# Redesigning a nanobody against a Thalassolituus DsrH/TusB family sulfur metabolism protein

Target sequence: MTIHMLFSANQQTLSEASAMLKDKDTLLLVGNGCYLAEQVKHSNSLALSQDMAARGQTNTTIKLISDSEWVELVASSDQVISWLD

Starting nanobody, numbered sequentially along the chain: EVQLVESGGGLVQPGGSLRLSCAASGSISSIFLQAWYRQAPGKGRELVAGILGEDGTSYADSVKGRFTISRDNAKNTLYLQMNSLRPEDTAVYYCAFLVDDNGKGVFRYYWGQGTLVTVSS

A model of the two together, with the target as the first chain:
């Protein structure tokens, strides 16, 4: 299972990451990626709760995880791909 | 290439303490995760403690309050202070770093060979 971390608010970057996602992969919104929370369609999608709150993203249905849950998620994965602008 | 070497394991009585070290060498652009795992005989490898970036720290419930993870970024060295050791802490302890060694945003795991900790009365 690969974790794809989206750091970018750029919709083209989200499209590129989405094209590489496999069904069992996780998409994690981090930092400015949280601005795209309502545009995410991948079923296995998460966002960091602190980063969502810091950007006023409180009206979303995406599942939130804490920083400690982020550590555990990364530690259980096979690899991580970060998506930057 | 990154190489990790653990040290500090050994035989200790219940209630004792050990400090594990994990020294990284080689070409390192950035480190995303530094973690200790352990594997007891006949069990899977489990996360003991991890540090992600500047802010993220996690401990397995079984070690909270007894173990402390720390690091020295100038030396690329990870530590695990283990206090109040119990027989159930007996395992091979592995360090792992998740590293981007070329700056392109793909992070790969590098593992040490492990150090044995035996807690026996």
């Amino acid at each position: 299972m690969t974790i794809h971390m989206l750091f970018s608010a750029n919709q083209q970057t989200l499209s590129e990451a989405s094209a590489m996602l496999k069904d069992k992969d996780t998409l994690l919104l981090v930092g400015n990626g949280c601005y795209l929370a309502e545009q995410v369609k991948h079923s296995n999608s998460l966002a960091l709760s602190q980063d969502m709150a810091a950007r006023g993203q409180t009206n979303t249905t995406i599942k939130l995880i804490s920083d400690s849950e982020w550590v555990e998620l990364v530690a259980s994965s096979d690899q991580v791909i970060s998506w930057l602008d | 290439e990154v190489q990790l070497v653990e040290s500090g394991g050994g035989l200790v009585q219940p209630g004792g303490s050990l400090r594990l070290s994990c020294a990284a060498s080689g070409s390192i652009s950035s480190i995303f995760l530094q973690a200790w795992y352990r594997q007891a005989p006949g069990k899977g490898r489990e996360l003991v403690a991890g540090i992600l970036g500047e802010d993220g720290t996690s401990y397995a419930d079984s070690v909270k309050g007894r173990f402390t993870i720390s690091r020295d970024n100038a030396k690329n060295t990870l530590y695990l202070q283990m206090n109040s050791l119990r027989p159930e802490d007996t395992a091979v302890y592995y360090c792992a770093f998740l590293v981007d060694d070329n700056g392109k945003g793909v992070f790969r795991y590098y593992w040490g060979q492990g150090t044995l900790v035996t807690v026996s009365s």

All structures and binding outcomes here are computational predictions, and none has been confirmed by measurement.

## F32→L + T57→Y + G105→L + F107→M

The model predicts essentially unaltered binding for F32→L + T57→Y + G105→L + F107→M. In the binder's CDR1, L32 keeps target M5 but trades target W70 and V74 for V80. In CDR3, L105 and M107 preserve backbone hydrogen bonds to target S82 and V80, while L105 gives up a further bond to S82 and reaches target L84. CDR2 position 57 remains peripheral. Gains and losses may cancel, and the starting design stays the parent sequence.

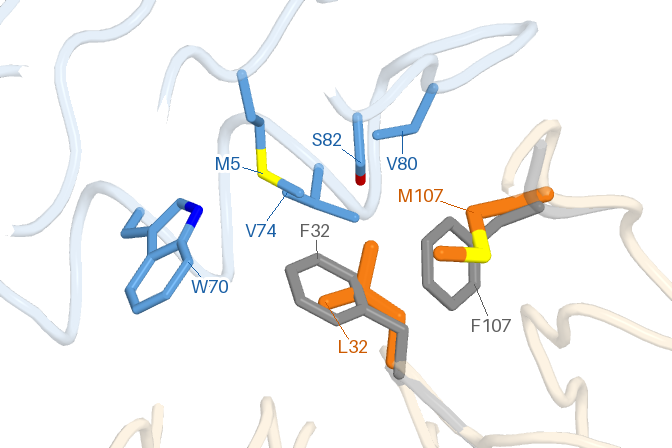
F32→L and F107→M near target M5, W70, V74 and V80, with old side chains gray, new ones orange and target residues blue. Only one of the repeated predictions is pictured each time, with dashes for its possible hydrogen bonds; some don't hold up in repeat predictions, and the text doesn't count them.

## S29→F

The S29→F candidate is predicted to bind about as strongly as the parent sequence. Neither residue at this CDR1 position makes steady contact with the target, so the added ring has nothing to bury itself against. The change is dropped.

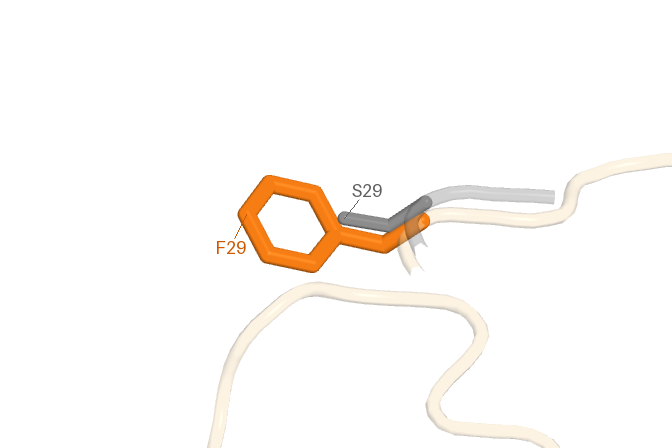
S29→F, with no target residue close enough to be drawn.

## L33→I + L98→G

With L33→I + L98→G, predicted binding falls sharply, and the model cannot place the nanobody reliably. In the parent sequence, CDR1 L33 rests on target V74 and A75, and CDR3 L98 on target V80. Isoleucine branches closer to the backbone and glycine has no side chain, so either could spoil this hydrophobic fit. Neither is kept.

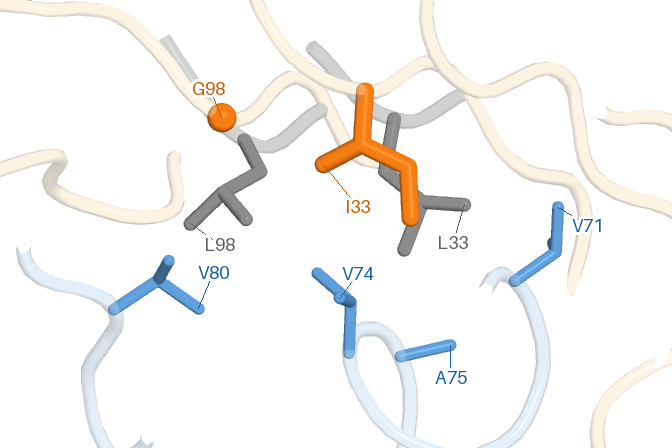
L33→I and L98→G beside target V74, A75 and V80.

## L33→F + G50→L + S58→T + L98→F

The combination L33→F + G50→L + S58→T + L98→F is predicted to be strongly affinity-reducing, and no dependable complex emerges. Every change adds bulk, including those in CDR2, where binder G50 grazes target V71 and binder S58 hydrogen-bonds to target E72. Crowding is plausible but cannot be traced to one position. The parent sequence stands.

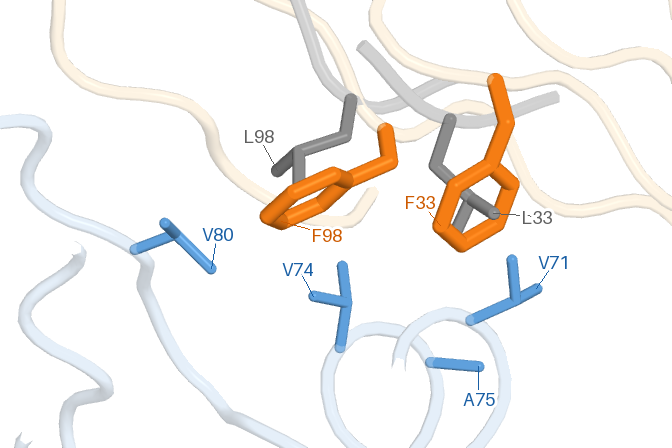
L33→F and L98→F beside target V71, V74, A75 and V80.

## G56→I

Introducing G56→I is expected to raise binding substantially. The CDR2 glycine only brushes target V71, whereas isoleucine packs against D67, W70 and V71 on the target's helix. It probably fills vacant space and shields nonpolar surface from water, extending the patch that binder L52 already covers. This candidate becomes the parent sequence.

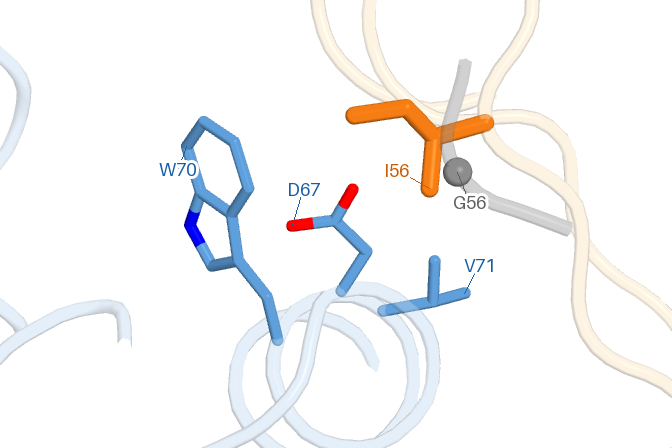
G56→I beside target D67, W70 and V71.

## V106→I + F107→Y

The model predicts little difference in binding for V106→I + F107→Y. Binder residue 106 still leans on target I81, and residue 107 keeps its packing and backbone hydrogen bond with target V80. These conservative CDR3 changes add no contact along the target's strand and are not retained.

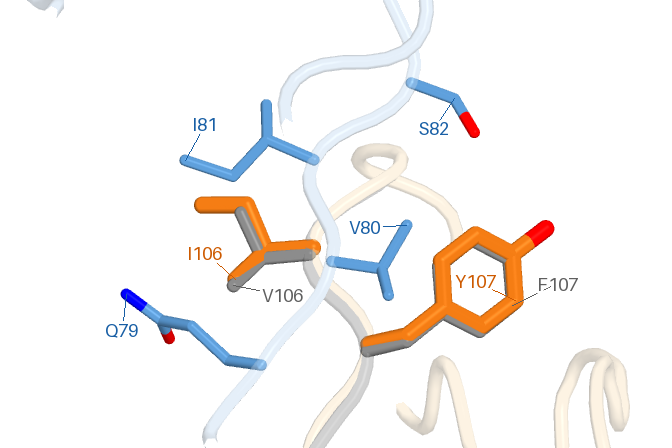
V106→I and F107→Y along target Q79, V80, I81 and S82.

## E54→N + G105→N

The E54→N + G105→N candidate is predicted to bind more strongly than the parent sequence. CDR2 position 54, previously without steady contact, now lightly touches target W70. Binder N105 keeps the backbone bond to target S82 and adds packing there. Elsewhere, binder F32 gains target V80 while framework Y37 loses its packing on target A75. Removing a negative charge near an acidic helix may help, as may the new packing, but the effects cannot be separated. Both changes are carried forward.

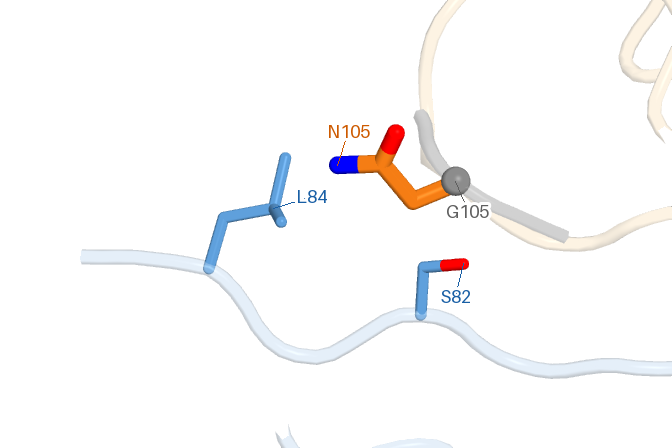
G105→N near target S82 and L84.

## G50→D + I56→L

With G50→D + I56→L, predicted binding drops steeply and no reliable arrangement is found. Aspartate puts a charge where binder G50 lay close to hydrophobic target V71, and leucine reshapes the contact with target D67, W70 and V71. Either could be responsible, and both are discarded.

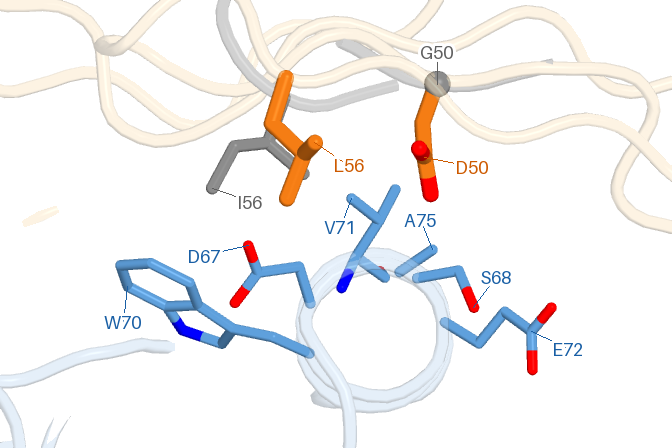
G50→D and I56→L laid onto the parent sequence's pose, near target D67, W70, V71 and E72.

## L98→K

The change L98→K is predicted to be strongly affinity-reducing. The binder's lysine gives up leucine's packing on target V80 and hydrogen-bonds to target V74 and S77. Binder Y109 shifts too, leaving target V74 and D78 for A75. In this setting, the new bonds may not repay the lost packing and the cost of partly burying a charge. L98 stays.

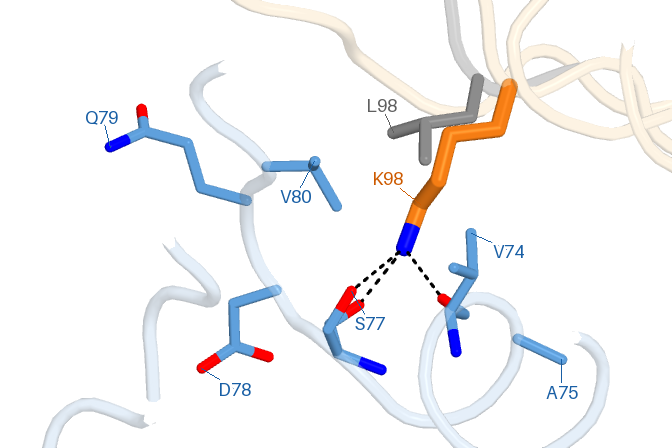
L98→K among target V74, A75, S77, D78 and V80.

## F107→Y

Introducing F107→Y alone is expected to leave binding intact. Either binder ring lies against target V80, and the backbone hydrogen bond persists. The added hydroxyl finds no evident partner, and the parent sequence is unchanged.

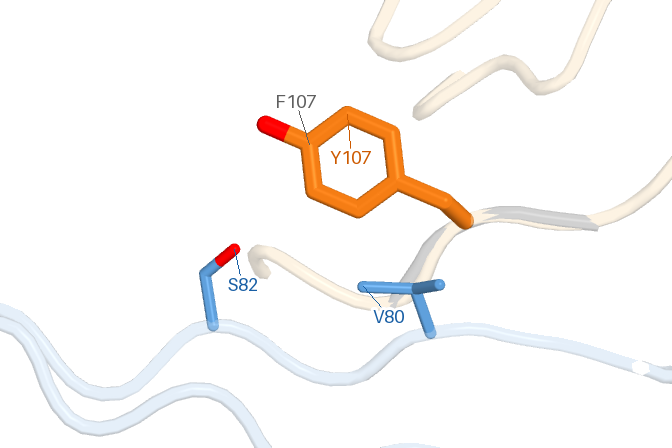
F107→Y beside target V80 and S82.

## F32→S + T57→P

The model predicts impaired binding for F32→S + T57→P. Binder F32 covers target M5, W70, V74 and V80, whereas serine only skims M5 and V74. Binder P57 has no steady contact, and neighboring I56 loses target V71. New contacts from binder N54 to target W70 and binder Y109 to target A75 apparently do not compensate. Both an underfilled hydrophobic patch and a distorted CDR2 are plausible causes. The pair is dropped.

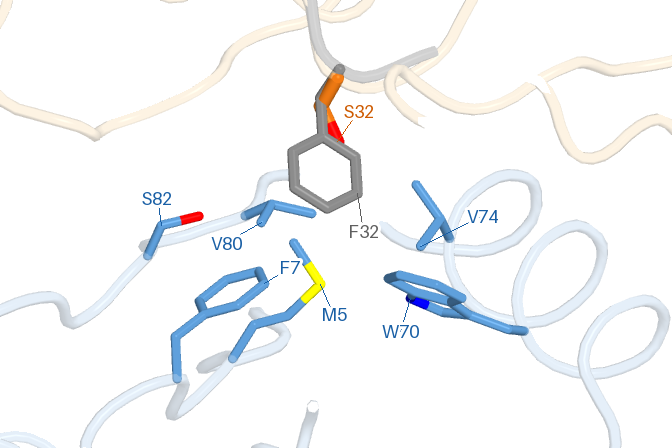
F32→S facing target M5, W70, V74 and V80.

## F32→L + F107→Y + R108→T + Y109→P

The F32→L + F107→Y + R108→T + Y109→P candidate is predicted to bind more strongly than the parent sequence. Binder L32 releases target W70 but holds M5, V74 and V80, and binder Y107 preserves the strand pairing. T108 and P109 make only glancing contact around target D78, and the hydrogen bond from binder Y109 to target V74 disappears. Binder V106 gains target Q79.

These contacts do not readily explain the gain. Proline might stiffen CDR3 favorably, but no candidate isolates it. All four changes enter the parent sequence.

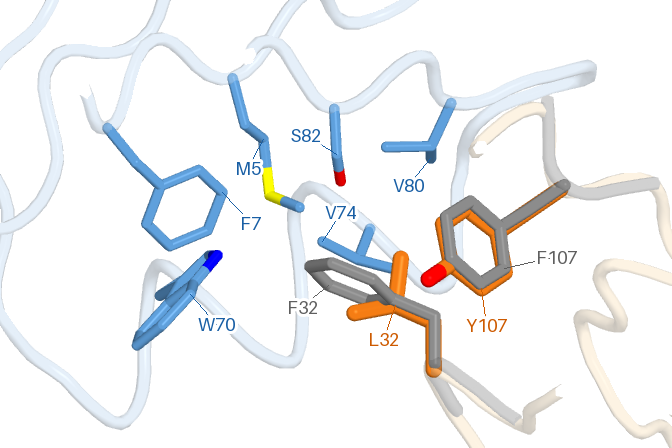
F32→L and F107→Y near target M5, W70, V74, V80 and S82.

## L32→F + G50→Y + S58→Y + V106→Y

With L32→F + G50→Y + S58→Y + V106→Y, predicted binding declines greatly, leaving no trustworthy complex. Earlier parent sequences accommodate F32, so the tyrosines are likelier causes. They replace small binder residues facing target V71, E72 and I81, where large rings may not fit. None is kept.

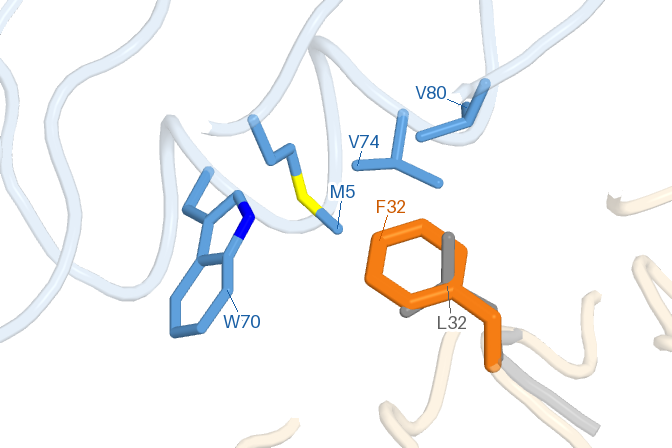
L32→F laid onto the parent sequence's pose, near target M5, W70, V74 and V80.

## L98→K + N102→L

The pair L98→K + N102→L is predicted to be roughly affinity-neutral. In this parent sequence, binder L98 touches the target only lightly. Lysine hydrogen-bonds to the backbone of target V74 and S77 and packs on V74, while CDR3 position 102 has no steady contact before or after. Lysine's earlier penalty may be absent because there is less packing to lose and no Y109 to displace, though N102→L could contribute. Neither change is adopted.

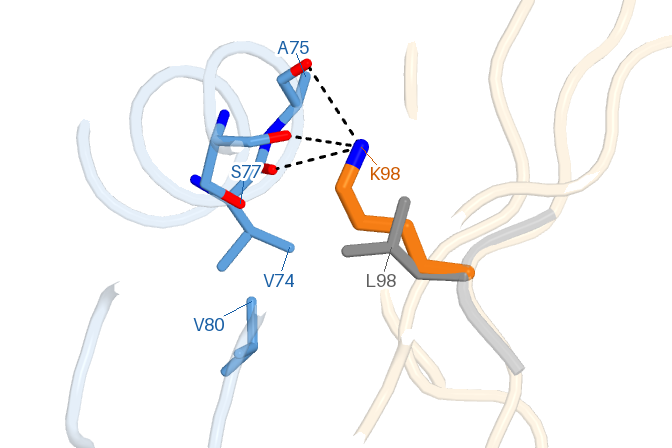
L98→K near target V74, A75, S77 and V80.

## L33→Q + L52→D + I56→V + Y107→F

Introducing L33→Q + L52→D + I56→V + Y107→F is expected to lower binding severely, and the model finds no convincing fit. Binder L33, L52 and I56 together cover target W70, V71, V74 and A75. Making the leucines polar or charged and shortening the isoleucine probably dismantles that hydrophobic cover, though individual effects are unknown. The parent sequence stands.

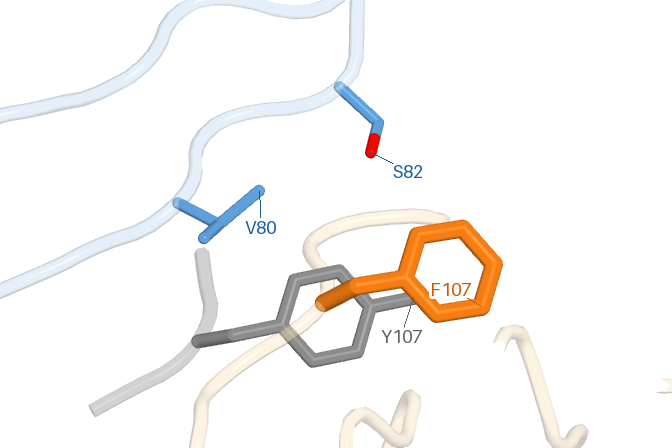
Y107→F near target V80 and S82.

## Y107→F

The model predicts essentially unaltered binding for Y107→F alone. Packing and backbone hydrogen bonding to target V80 both survive, again suggesting that the hydroxyl is dispensable. Binder Y107 is retained.

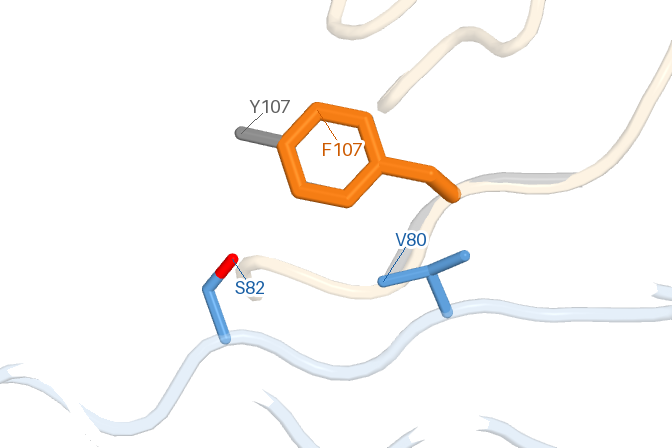
Y107→F beside target V80 and S82.

## S58→L

The S58→L candidate is predicted to bind far less strongly than the parent sequence. The binder's serine sits against target S68 and V71 and hydrogen-bonds to E72. Leucine touches V71 and E72 but loses S68 and the hydrogen bond, and binder V106 loses target Q79. The site seems to need a hydroxyl on a very small side chain, so serine stays.

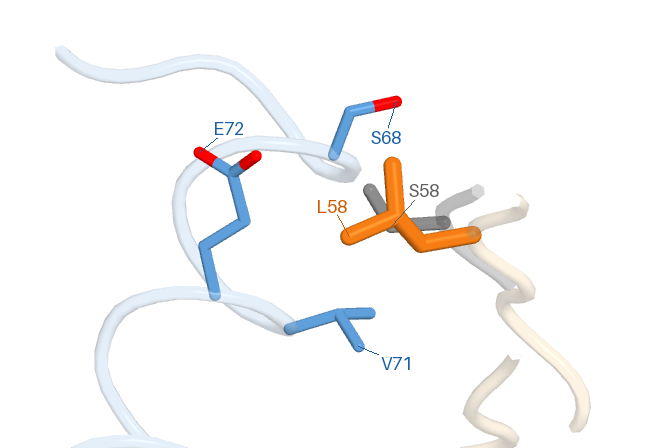
S58→L beside target S68, V71 and E72.

## L32→W + L52→R + N105→Y + T108→S

With L32→W + L52→R + N105→Y + T108→S, predicted binding goes far down, and the nanobody's placement becomes uncertain. Arginine brings charge to the binder position covering target W70, V71 and V74. Tryptophan may overfill the space by target M5, and tyrosine adds bulk near target S82, while position 108 is peripheral. No single cause is established, and the candidate is set aside.

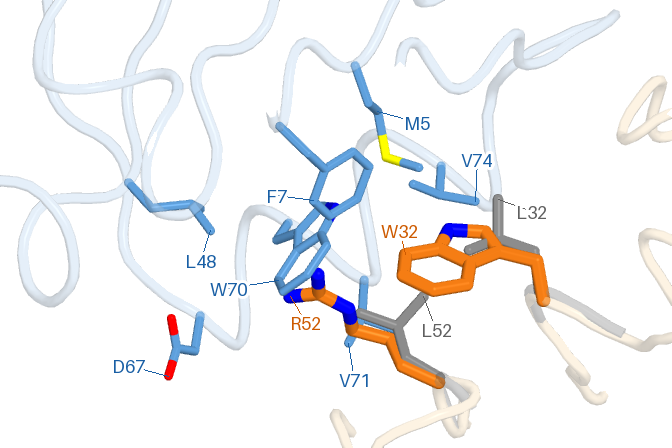
L32→W and L52→R laid onto the parent sequence's pose, near target M5, W70, V71 and V74.

## L33→R

The change L33→R is predicted to be strongly affinity-reducing, and alone it is enough to leave no reliable complex. A long, charged side chain suits the nonpolar surface of target V74 and A75 poorly. Candidates with isoleucine, phenylalanine or glutamine here fare similarly, albeit alongside other changes, so shape may matter as well as hydrophobicity. Binder L33 stays.

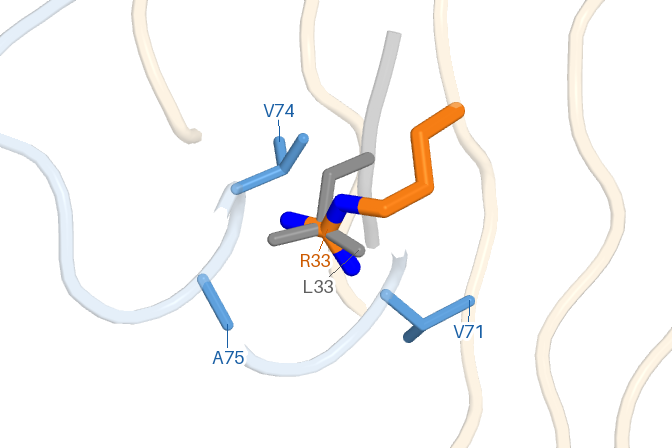
L33→R beside target V71, V74 and A75.

## The resulting design and what the target favors

The best design carries F32→L + E54→N + G56→I + G105→N + F107→Y + R108→T + Y109→P. It has a confidently modelled interface and is predicted to bind far better than the starting nanobody.

Final sequence: EVQLVESGGGLVQPGGSLRLSCAASGSISSILLQAWYRQAPGKGRELVAGILGNDITSYADSVKGRFTISRDNAKNTLYLQMNSLRPEDTAVYYCAFLVDDNGKNVYTPYWGQGTLVTVSS

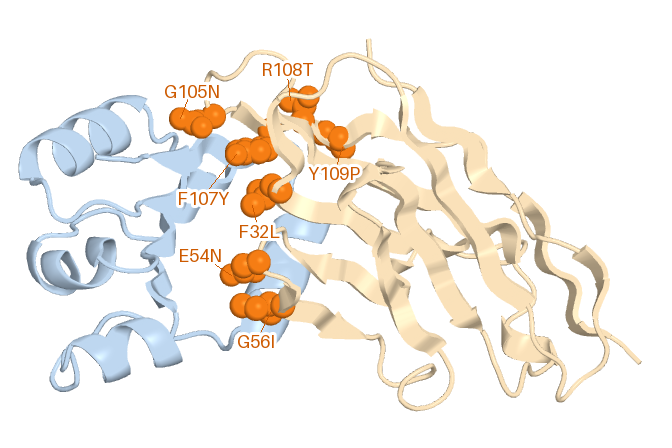
The whole final complex, with the target pale blue, the binder pale orange and side chains that differ from the start as orange spheres.

The predictions favor closely fitted hydrophobic side chains over the target's helix. Binder L33 covers target V74 and A75, L52 covers W70, V71 and V74, and I56, the only gain traced to a single change, covers D67, W70 and V71. Binder position 32 accepts leucine or phenylalanine against target M5, V74 and V80. Framework Y37 and L47 support the contact around target A75 and E72, and binder position 58 favors a small serine that can hydrogen-bond to E72.

Along the target's strand, the predictions favor backbone pairing from binder positions 105 and 107 to target S82 and V80, with V106 against target Q79 and I81. Phenylalanine and tyrosine serve equally at 107.

They disfavor arginine at binder position 33 and leucine at 58, while lysine at 98 is costly in one setting and brings no gain in another. Replacing G50 or putting a charge at 52 also looks unfavorable, although that evidence comes only from combined changes. Hydrophobic bulk is favored where it fills a vacant space against the target, and offers no predicted benefit where it cannot reach.